Interviewer: The target is gas vesicle synthesis protein GvpO, from Eubacteriales.

Target sequence: MNIIEVVSTVEKFFSDVLKRPGVIVGILRDQDLWKVQIEVAEEVEYMRKRAQDDLLAMYEVTVNNDLEILAFERKYLRERDSTDIGKT

Starting minibinder: SEFIRFDAEEFIRRVLPDDYRDLIKDFREFKRKSKSGKLTKEELLRFLDNIVDALLRHGIDRFSIIIEPERDEDGSFHIRLIVLIEPRQ

This is the structural model for those sequences.
């Protein structure tokens, strides 16, 4: 039930299992399920050709109250520039 | 389903009972640390846990908390917290 444990579970899965550390961008509750939104850097051949190493994928990870990851799916891709560069 | 959107301070003031007013102080410290780049992950998660606890104690079990950068009017960045709740509670 502790949100810190839920976030840690998702972060460790991405960093330790998938080797793709990310940044938490959302925490959702749907009755007895948690959904954690995490953005990670994404490499695609198209992105390399544009000299764009800043493409971010957002994954939504479903976690139950036992801290088990039930599923994860990519919800969107975005360019980092659309939210960061030029806005600092 | 349709969700009502609040920024975190607006959420605390308008949705939570008045005895959660101390959470506004915590949010303001969170914002100051976020702007100075000194906000730790542990501090962010602790504040989120407080918001989640408040939501659950208030009987709200369908919600989202979105963590976004936001540019202030003076050009600095801080972390913005957006709370989405289902209106049929």
């Amino acid at each position: 039930m502790n949100i810190i444990e839920v976030v840690s579970t998702v972060e460790k899965f991405f960093s330790d299992v998938l080797k793709r550390p990310g940044v938490i961008v959302g925490i959702l509750r749907d009755q007895d399920l948690w959904k954690v939104q995490i953005e990670v850097a994404e490499e695609v051949e198209y992105m390399r050709k544009r000299a764009q190493d800043d493409l971010l994928a957002m994954y939504e990870v479903t976690v139950n109250n036992d801290l088990e990851i039930l599923a994860f799916e990519r919800k969107y891709l975005r360019e980092r520039d659309s939210t960061d560069i030029g806005k600092t | 389903s349709e969700f009502i959107r609040f920024d975190a301070e607006e959420f605390i003031r308008r949705v939570l009972p008045d005895d959660y007013r101390d959470l506004i102080k915590d949010f303001r410290e969170f914002k100051r640390k976020s702007k100075s780049g000194k906000l730790t992950k542990e501090e962010l998660l602790r504040f989120l846990d407080n918001i989640v606890d408040a939501l659950l104690r208030h009987g709200i079990d369908r919600f989202s908390i979105i963590i976004e950068p936001e540019r202030d009017e003076d050009g600095s960045f801080h972390i913005r917290l957006i709370v989405l709740i289902e209106p049929r509670q």

All structures and binding outcomes here are computed rather than measured.

How do you rate D49A with I65W as a modification to the binder?

Designer: Very harmful, the prediction says. In the binder, D49 on helix 3 rests against target I3, and I65 on strand 2 forms a backbone hydrogen bond with target I27. The mutant has no reliable docked arrangement, so its contacts are unknown. Tryptophan may be too bulky where the strands pair.

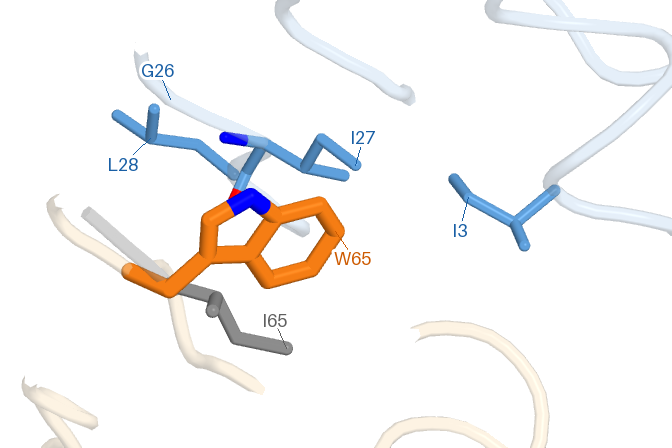
I65W overlaid on the earlier pose near target I3 and I27, with the old side chain gray, the new one orange and target residues blue. In every panel, a dashed line is a polar contact in that particular model; only those that persist from model to model count as bonds in the text.

Interviewer: I'm thinking about L45V, D61E and I65L. Worth it?

Designer: Probably not; binding is predicted to fall. On helix 3, V45 still meets target I4 and V7, while E61 in the loop and L65 keep their backbone bonds. However, binder positions 61 and 62 both stop packing against target Q31. That looser fit may contribute, though the replacements cannot be separated.

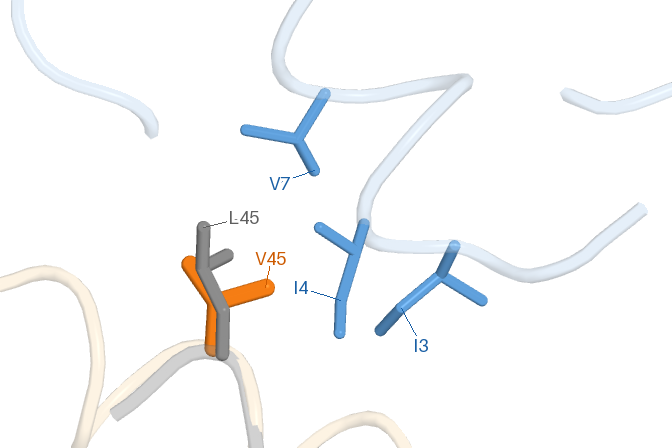
L45V beside target I3, I4 and V7.

Interviewer: Which direction does binding move with D49T and V52I?

Designer: Downward, in the prediction. Both sit on helix 3. T49 keeps the contact with target I3, and the larger I52 reaches that residue as well as target W34, which valine already touches. Those contacts don't explain the decline.

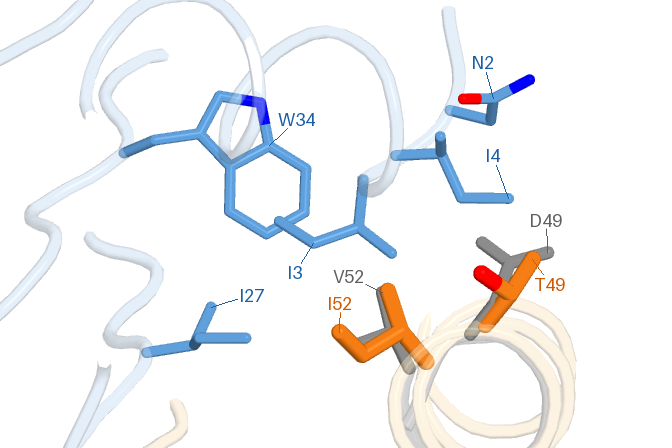
D49T and V52I near target I3 and W34.

Interviewer: If we introduce F63N, R71D and G75S, should we expect the binder to improve?

Designer: No, expect a large decline. Binder F63, on strand 2, lies against target R29 and bonds to its backbone, whereas binder R71 and G75 have no steady target contact. The mutant cannot be placed with confidence. Exchanging a broad aromatic ring for a small polar amide is a plausible cause, but it isn't isolated.

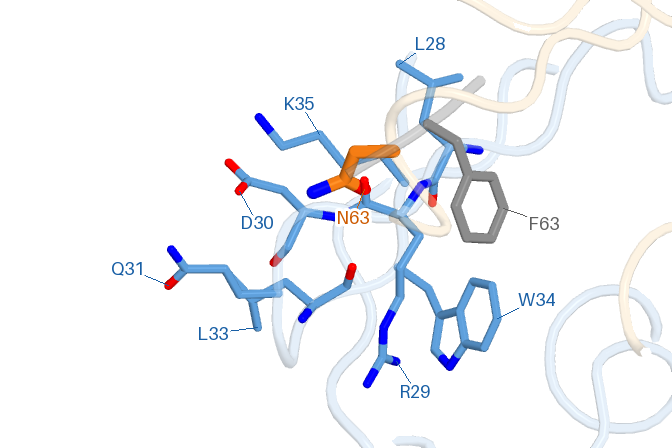
F63N overlaid on the earlier pose near target R29 and W34.

Interviewer: Do S64A and I66Y compromise binding relative to the baseline, which is still the starting design?

Designer: No, they bring a large predicted improvement, and this mutant becomes the baseline. Both lie on strand 2. A64 sits against target L28, as serine does. Y66 keeps isoleucine's glancing contacts with target V25, G26 and Q37 and also brushes L28. A methyl group and an aromatic ring may suit that nonpolar leucine better, but the credit belongs to the pair.

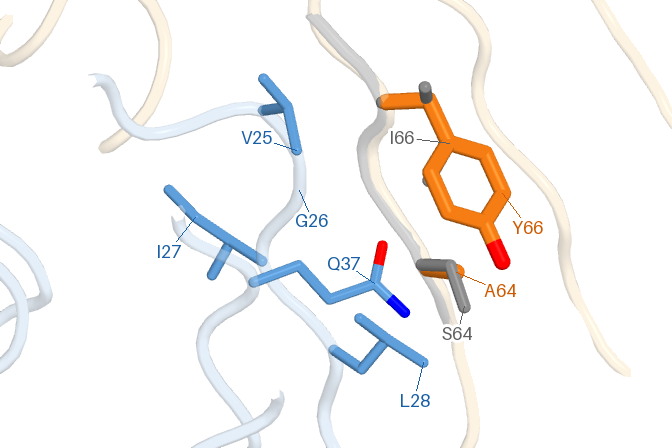
S64A and I66Y with target V25, G26, L28 and Q37.

Interviewer: How would you rate D61R with I65M?

Designer: Harmful to predicted binding, most likely. R61 retains the backbone bond and packing with target Q31, and M65 adds side-chain contact to its backbone bond with target I27. Binder R62, though, loses its packing against target Q31. That loss also accompanies the mutant containing D61E, so it may matter.

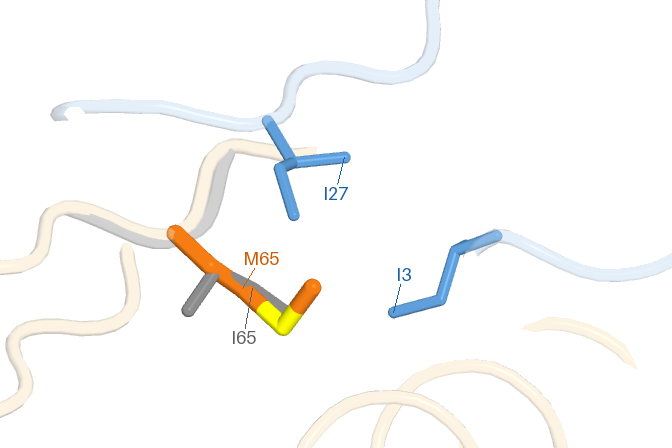
I65M beside target I3 and I27.

Interviewer: Would V52A with F63K be worth it?

Designer: Probably not; binding is predicted to fall sharply. In the baseline, V52 touches target I3 and W34, and F63 lies against target R29. No dependable pose emerges for the mutant. Lysine would put a positive charge near that arginine, and alanine offers less nonpolar surface, so either could contribute.

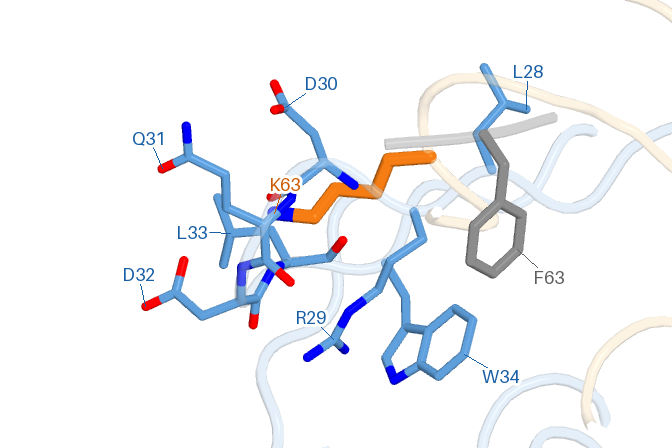
F63K overlaid on the earlier pose near target R29 and W34.

Interviewer: Which way does binding go with A8M, R46Y and I60L?

Designer: Upward, by prediction, and all three join the baseline. Position 8 on helix 1 and position 60 in the loop make no steady target contact before or after. On helix 3, R46 grazes target I4, while Y46 has no lasting contact. The interface offers no clear explanation for the gain.

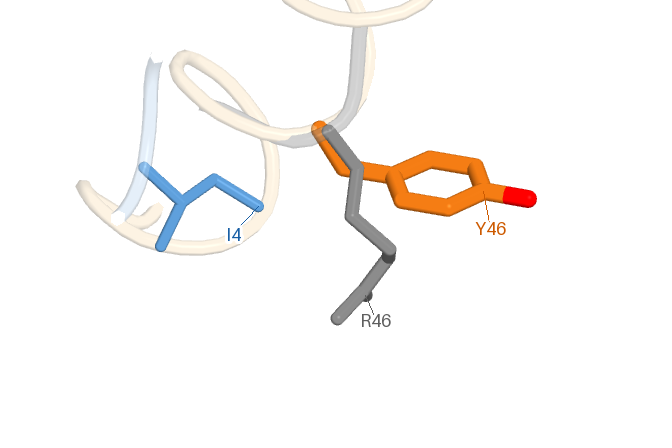
R46Y near target I4.

Interviewer: Should we expect an improvement from L48I and E70A?

Designer: No, expect no meaningful change, so the baseline stays. On helix 3, L48 only skims target I3 and I27, while I48 settles against I27. Binder position 70, on strand 2, has no steady target contact either way. The firmer packing brings no evident net benefit.

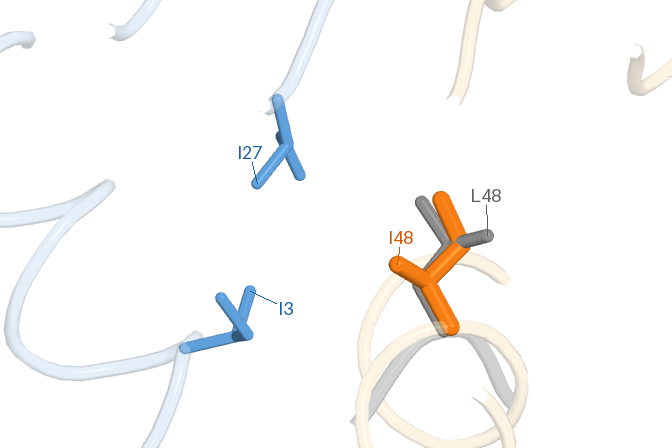
L48I beside target I3 and I27.

Interviewer: Do V52A, Y66F and F77P compromise binding relative to the baseline?

Designer: No, the mutant roughly matches it in the prediction and isn't carried forward. A52 still meets target I3 and W34. F66 loses the light touch on target L28, and P77, on strand 3, loses phenylalanine's contact with target T83. New packing elsewhere, including binder F63 against target W34, may compensate. Since V52A is tolerated here, F63K looks the likelier cause of the earlier drop.

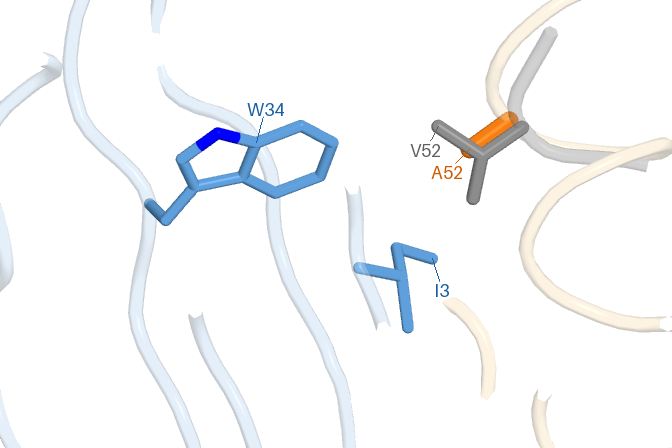
V52A beside target I3 and W34.

Interviewer: What's your rating of L56K with P69Q?

Designer: Most likely harmful, as modelled. On helix 3, L56 lightly touches target R29 and W34. K56 packs against that tryptophan but brings its positive charge close to the arginine, so repulsion is a reasonable suspect. Q69, on strand 2, keeps proline's contact with target T83. Binder D49 also loses its hydrogen bond to the backbone of target I3.

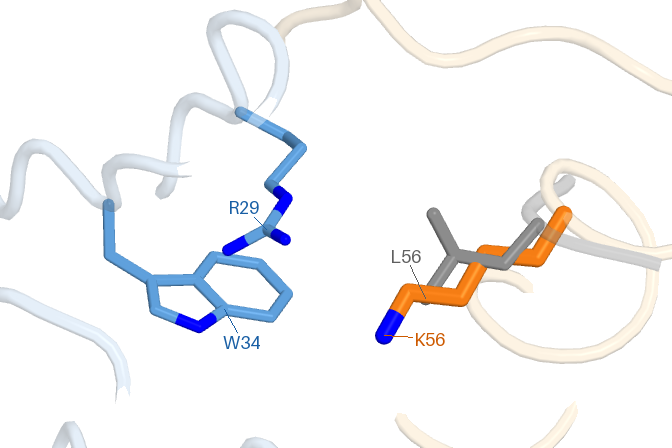
L56K beside target R29 and W34.

Interviewer: I'm considering D61Y, I67H and F77Y. Worthwhile?

Designer: Probably not; a steep fall in binding is predicted. Y61 keeps its backbone bond to target Q31 but loses the packing there. On strand 2, H67 likewise keeps its bond to target V25 while losing isoleucine's packing against I24 and V25. Binder V52 also leaves target I3. These losses seem to outweigh what Y77 adds: a hydrogen bond to the backbone of target S82 and contact with I85.

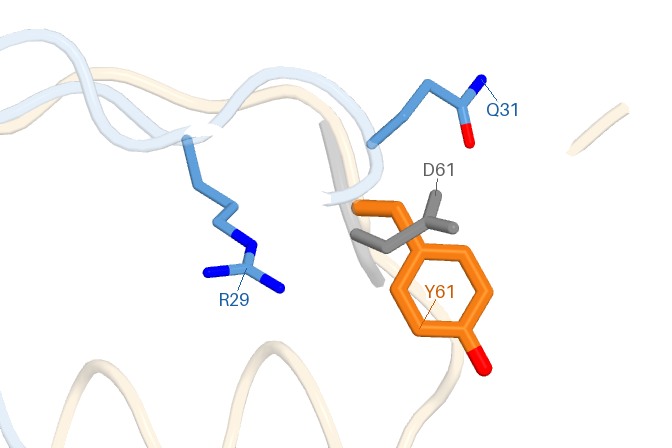
D61Y near target R29 and Q31.

Interviewer: Where does binding move with K41R and A64L?

Designer: Far downward, the prediction says. On helix 3, R41 preserves the salt bridge with target E11 and adds a hydrogen bond to target S8. L64 still meets target L28, while binder F77 loses contact with target T83. Leucine may be too large where serine and alanine fit, but the contacts don't establish that.

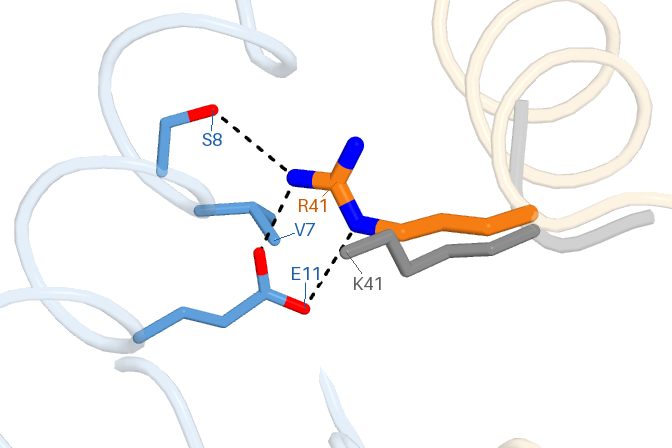
K41R with target V7, S8 and E11.

Interviewer: If we introduce E9K and F77Q, should the binder improve?

Designer: Yes, improvement is expected, and this becomes the baseline. Where F77 simply rests against target T83, Q77 hydrogen-bonds to that residue's backbone and contacts target I85. An amide plausibly suits the available backbone of this loop. Binder I67 loses contact with target I24. Position 9, on helix 1, has no steady target contact, but its charge reversal could still contribute.

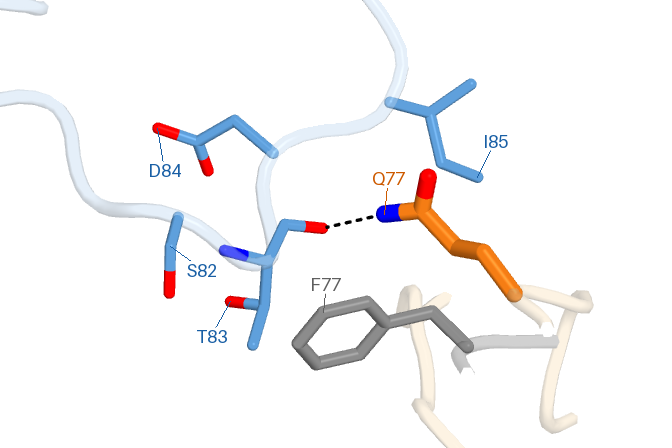
F77Q beside target S82, T83, D84 and I85.

Interviewer: Is binding compromised by R62E and I67R?

Designer: Yes, severely, in the prediction. On strand 2, R62 forms a salt bridge with target D30. E62 puts a negative charge beside that aspartate instead, although it gains a hydrogen bond to target Q31. R67 keeps the backbone bond and packing with target V25. Turning attraction into repulsion is the likeliest explanation, though a charge against that valine may also cost something.

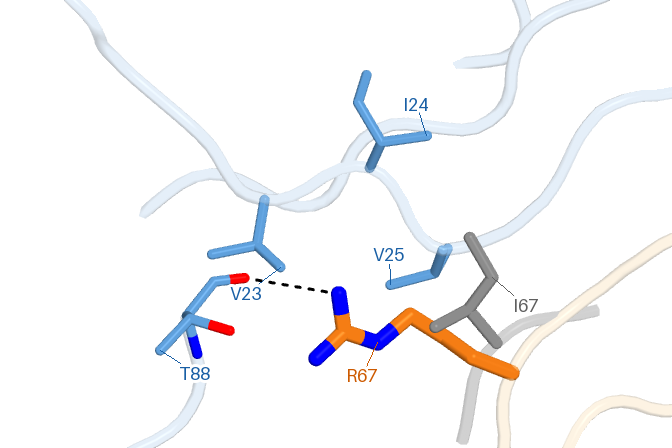
I67R near target I24 and V25.

Interviewer: Rate K41L, V52A and E68R as a modification.

Designer: Harmful, most likely, going by the prediction. L41 cannot form lysine's salt bridge and only grazes target E11. A52 keeps its contacts with target I3 and W34, and R68, on strand 2, gains a hydrogen bond to the backbone of target V25. The missing charge pair may outweigh that new bond.

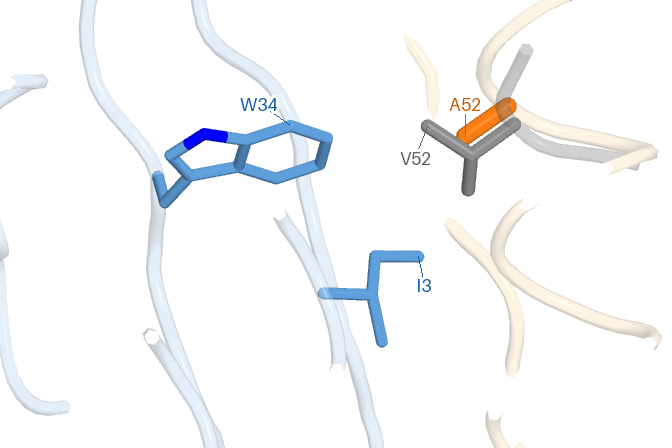
V52A with target I3 and W34.

Interviewer: What about I4V and E10D in the binder? Worth it?

Designer: Not for binding; no real change is expected, and the baseline stays. These conservative replacements sit on strand 1 and helix 1, and neither position steadily touches the target before or after.

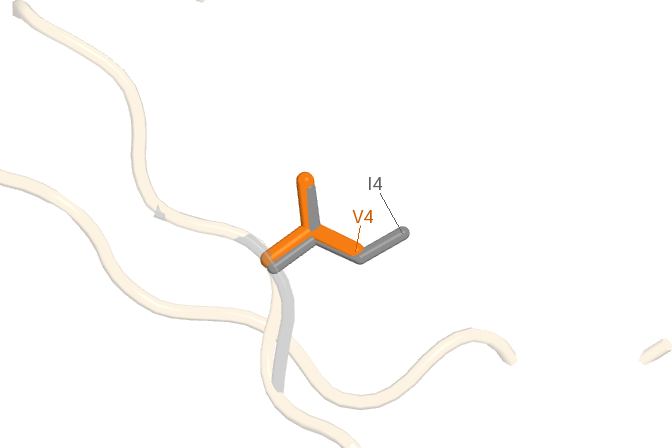
Binder I4V, with no target residue close enough to draw.

Interviewer: Which direction does binding take with K41L, L48I and V52A?

Designer: Downward, as computed. L41 again gives up the salt bridge with target E11. I48 packs against target I27, while A52 now only skims target I3 and W34. L48I and V52A each appear in a neutral mutant, which points toward K41L, although their combination could matter too.

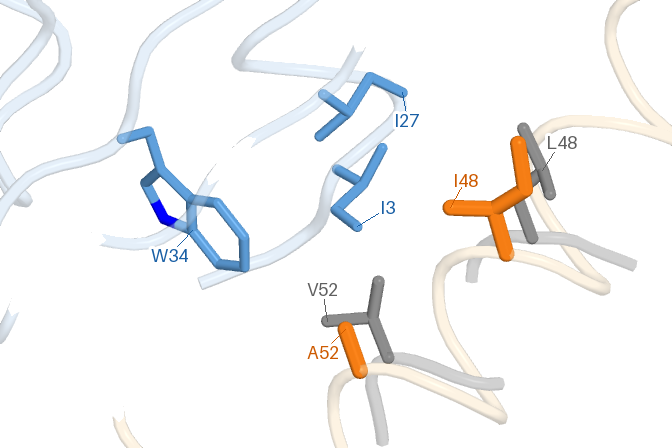
L48I and V52A near target I3, I27 and W34.

Interviewer: Which design comes out best overall?

Designer: The one carrying A8M, E9K, R46Y, I60L, S64A, I66Y and F77Q. It is predicted to bind far better than the start, with a confidently modelled interface.

Final sequence: SEFIRFDMKEFIRRVLPDDYRDLIKDFREFKRKSKSGKLTKEELLYFLDNIVDALLRHGLDRFAIYIEPERDEDGSQHIRLIVLIEPRQ

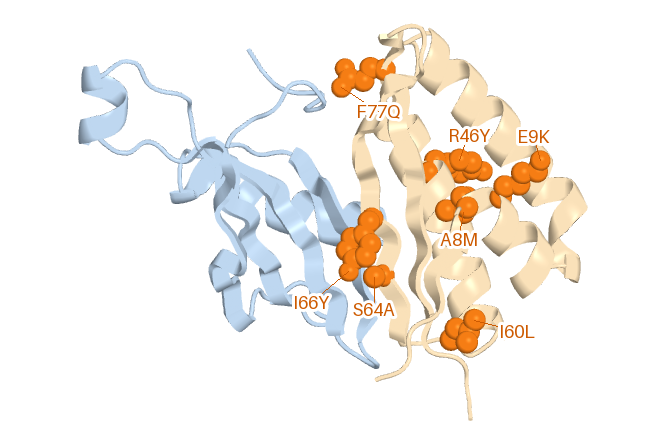
The final complex, with the target pale blue, the binder pale orange and side chains that differ from the start as orange spheres.

Interviewer: What does this target want from a binder?

Designer: The predictions favor strand pairing, with the backbones of binder positions 61, 63, 65 and 67 bonded to target Q31, R29, I27 and V25. Along that stretch they favor a positive residue at 62 facing target D30, an aromatic at 63 against target R29, a small side chain at 64 with an aromatic at 66 near target L28, and isoleucines at 65 and 67.

On binder helix 3, they favor lysine at 41 opposite target E11, aspartate at 49 bonding to the backbone of target I3, and nonpolar residues at 45 and 52 covering target V7, I3 and W34. Binder P69 and a glutamine at 77 hold the target loop around T83.

They disfavor like charges beside target R29 or D30, losing either salt bridge, shedding packing at target Q31, and bulky replacements at binder 64 or 65. Because every mutant combines replacements, these preferences for individual positions remain inferences.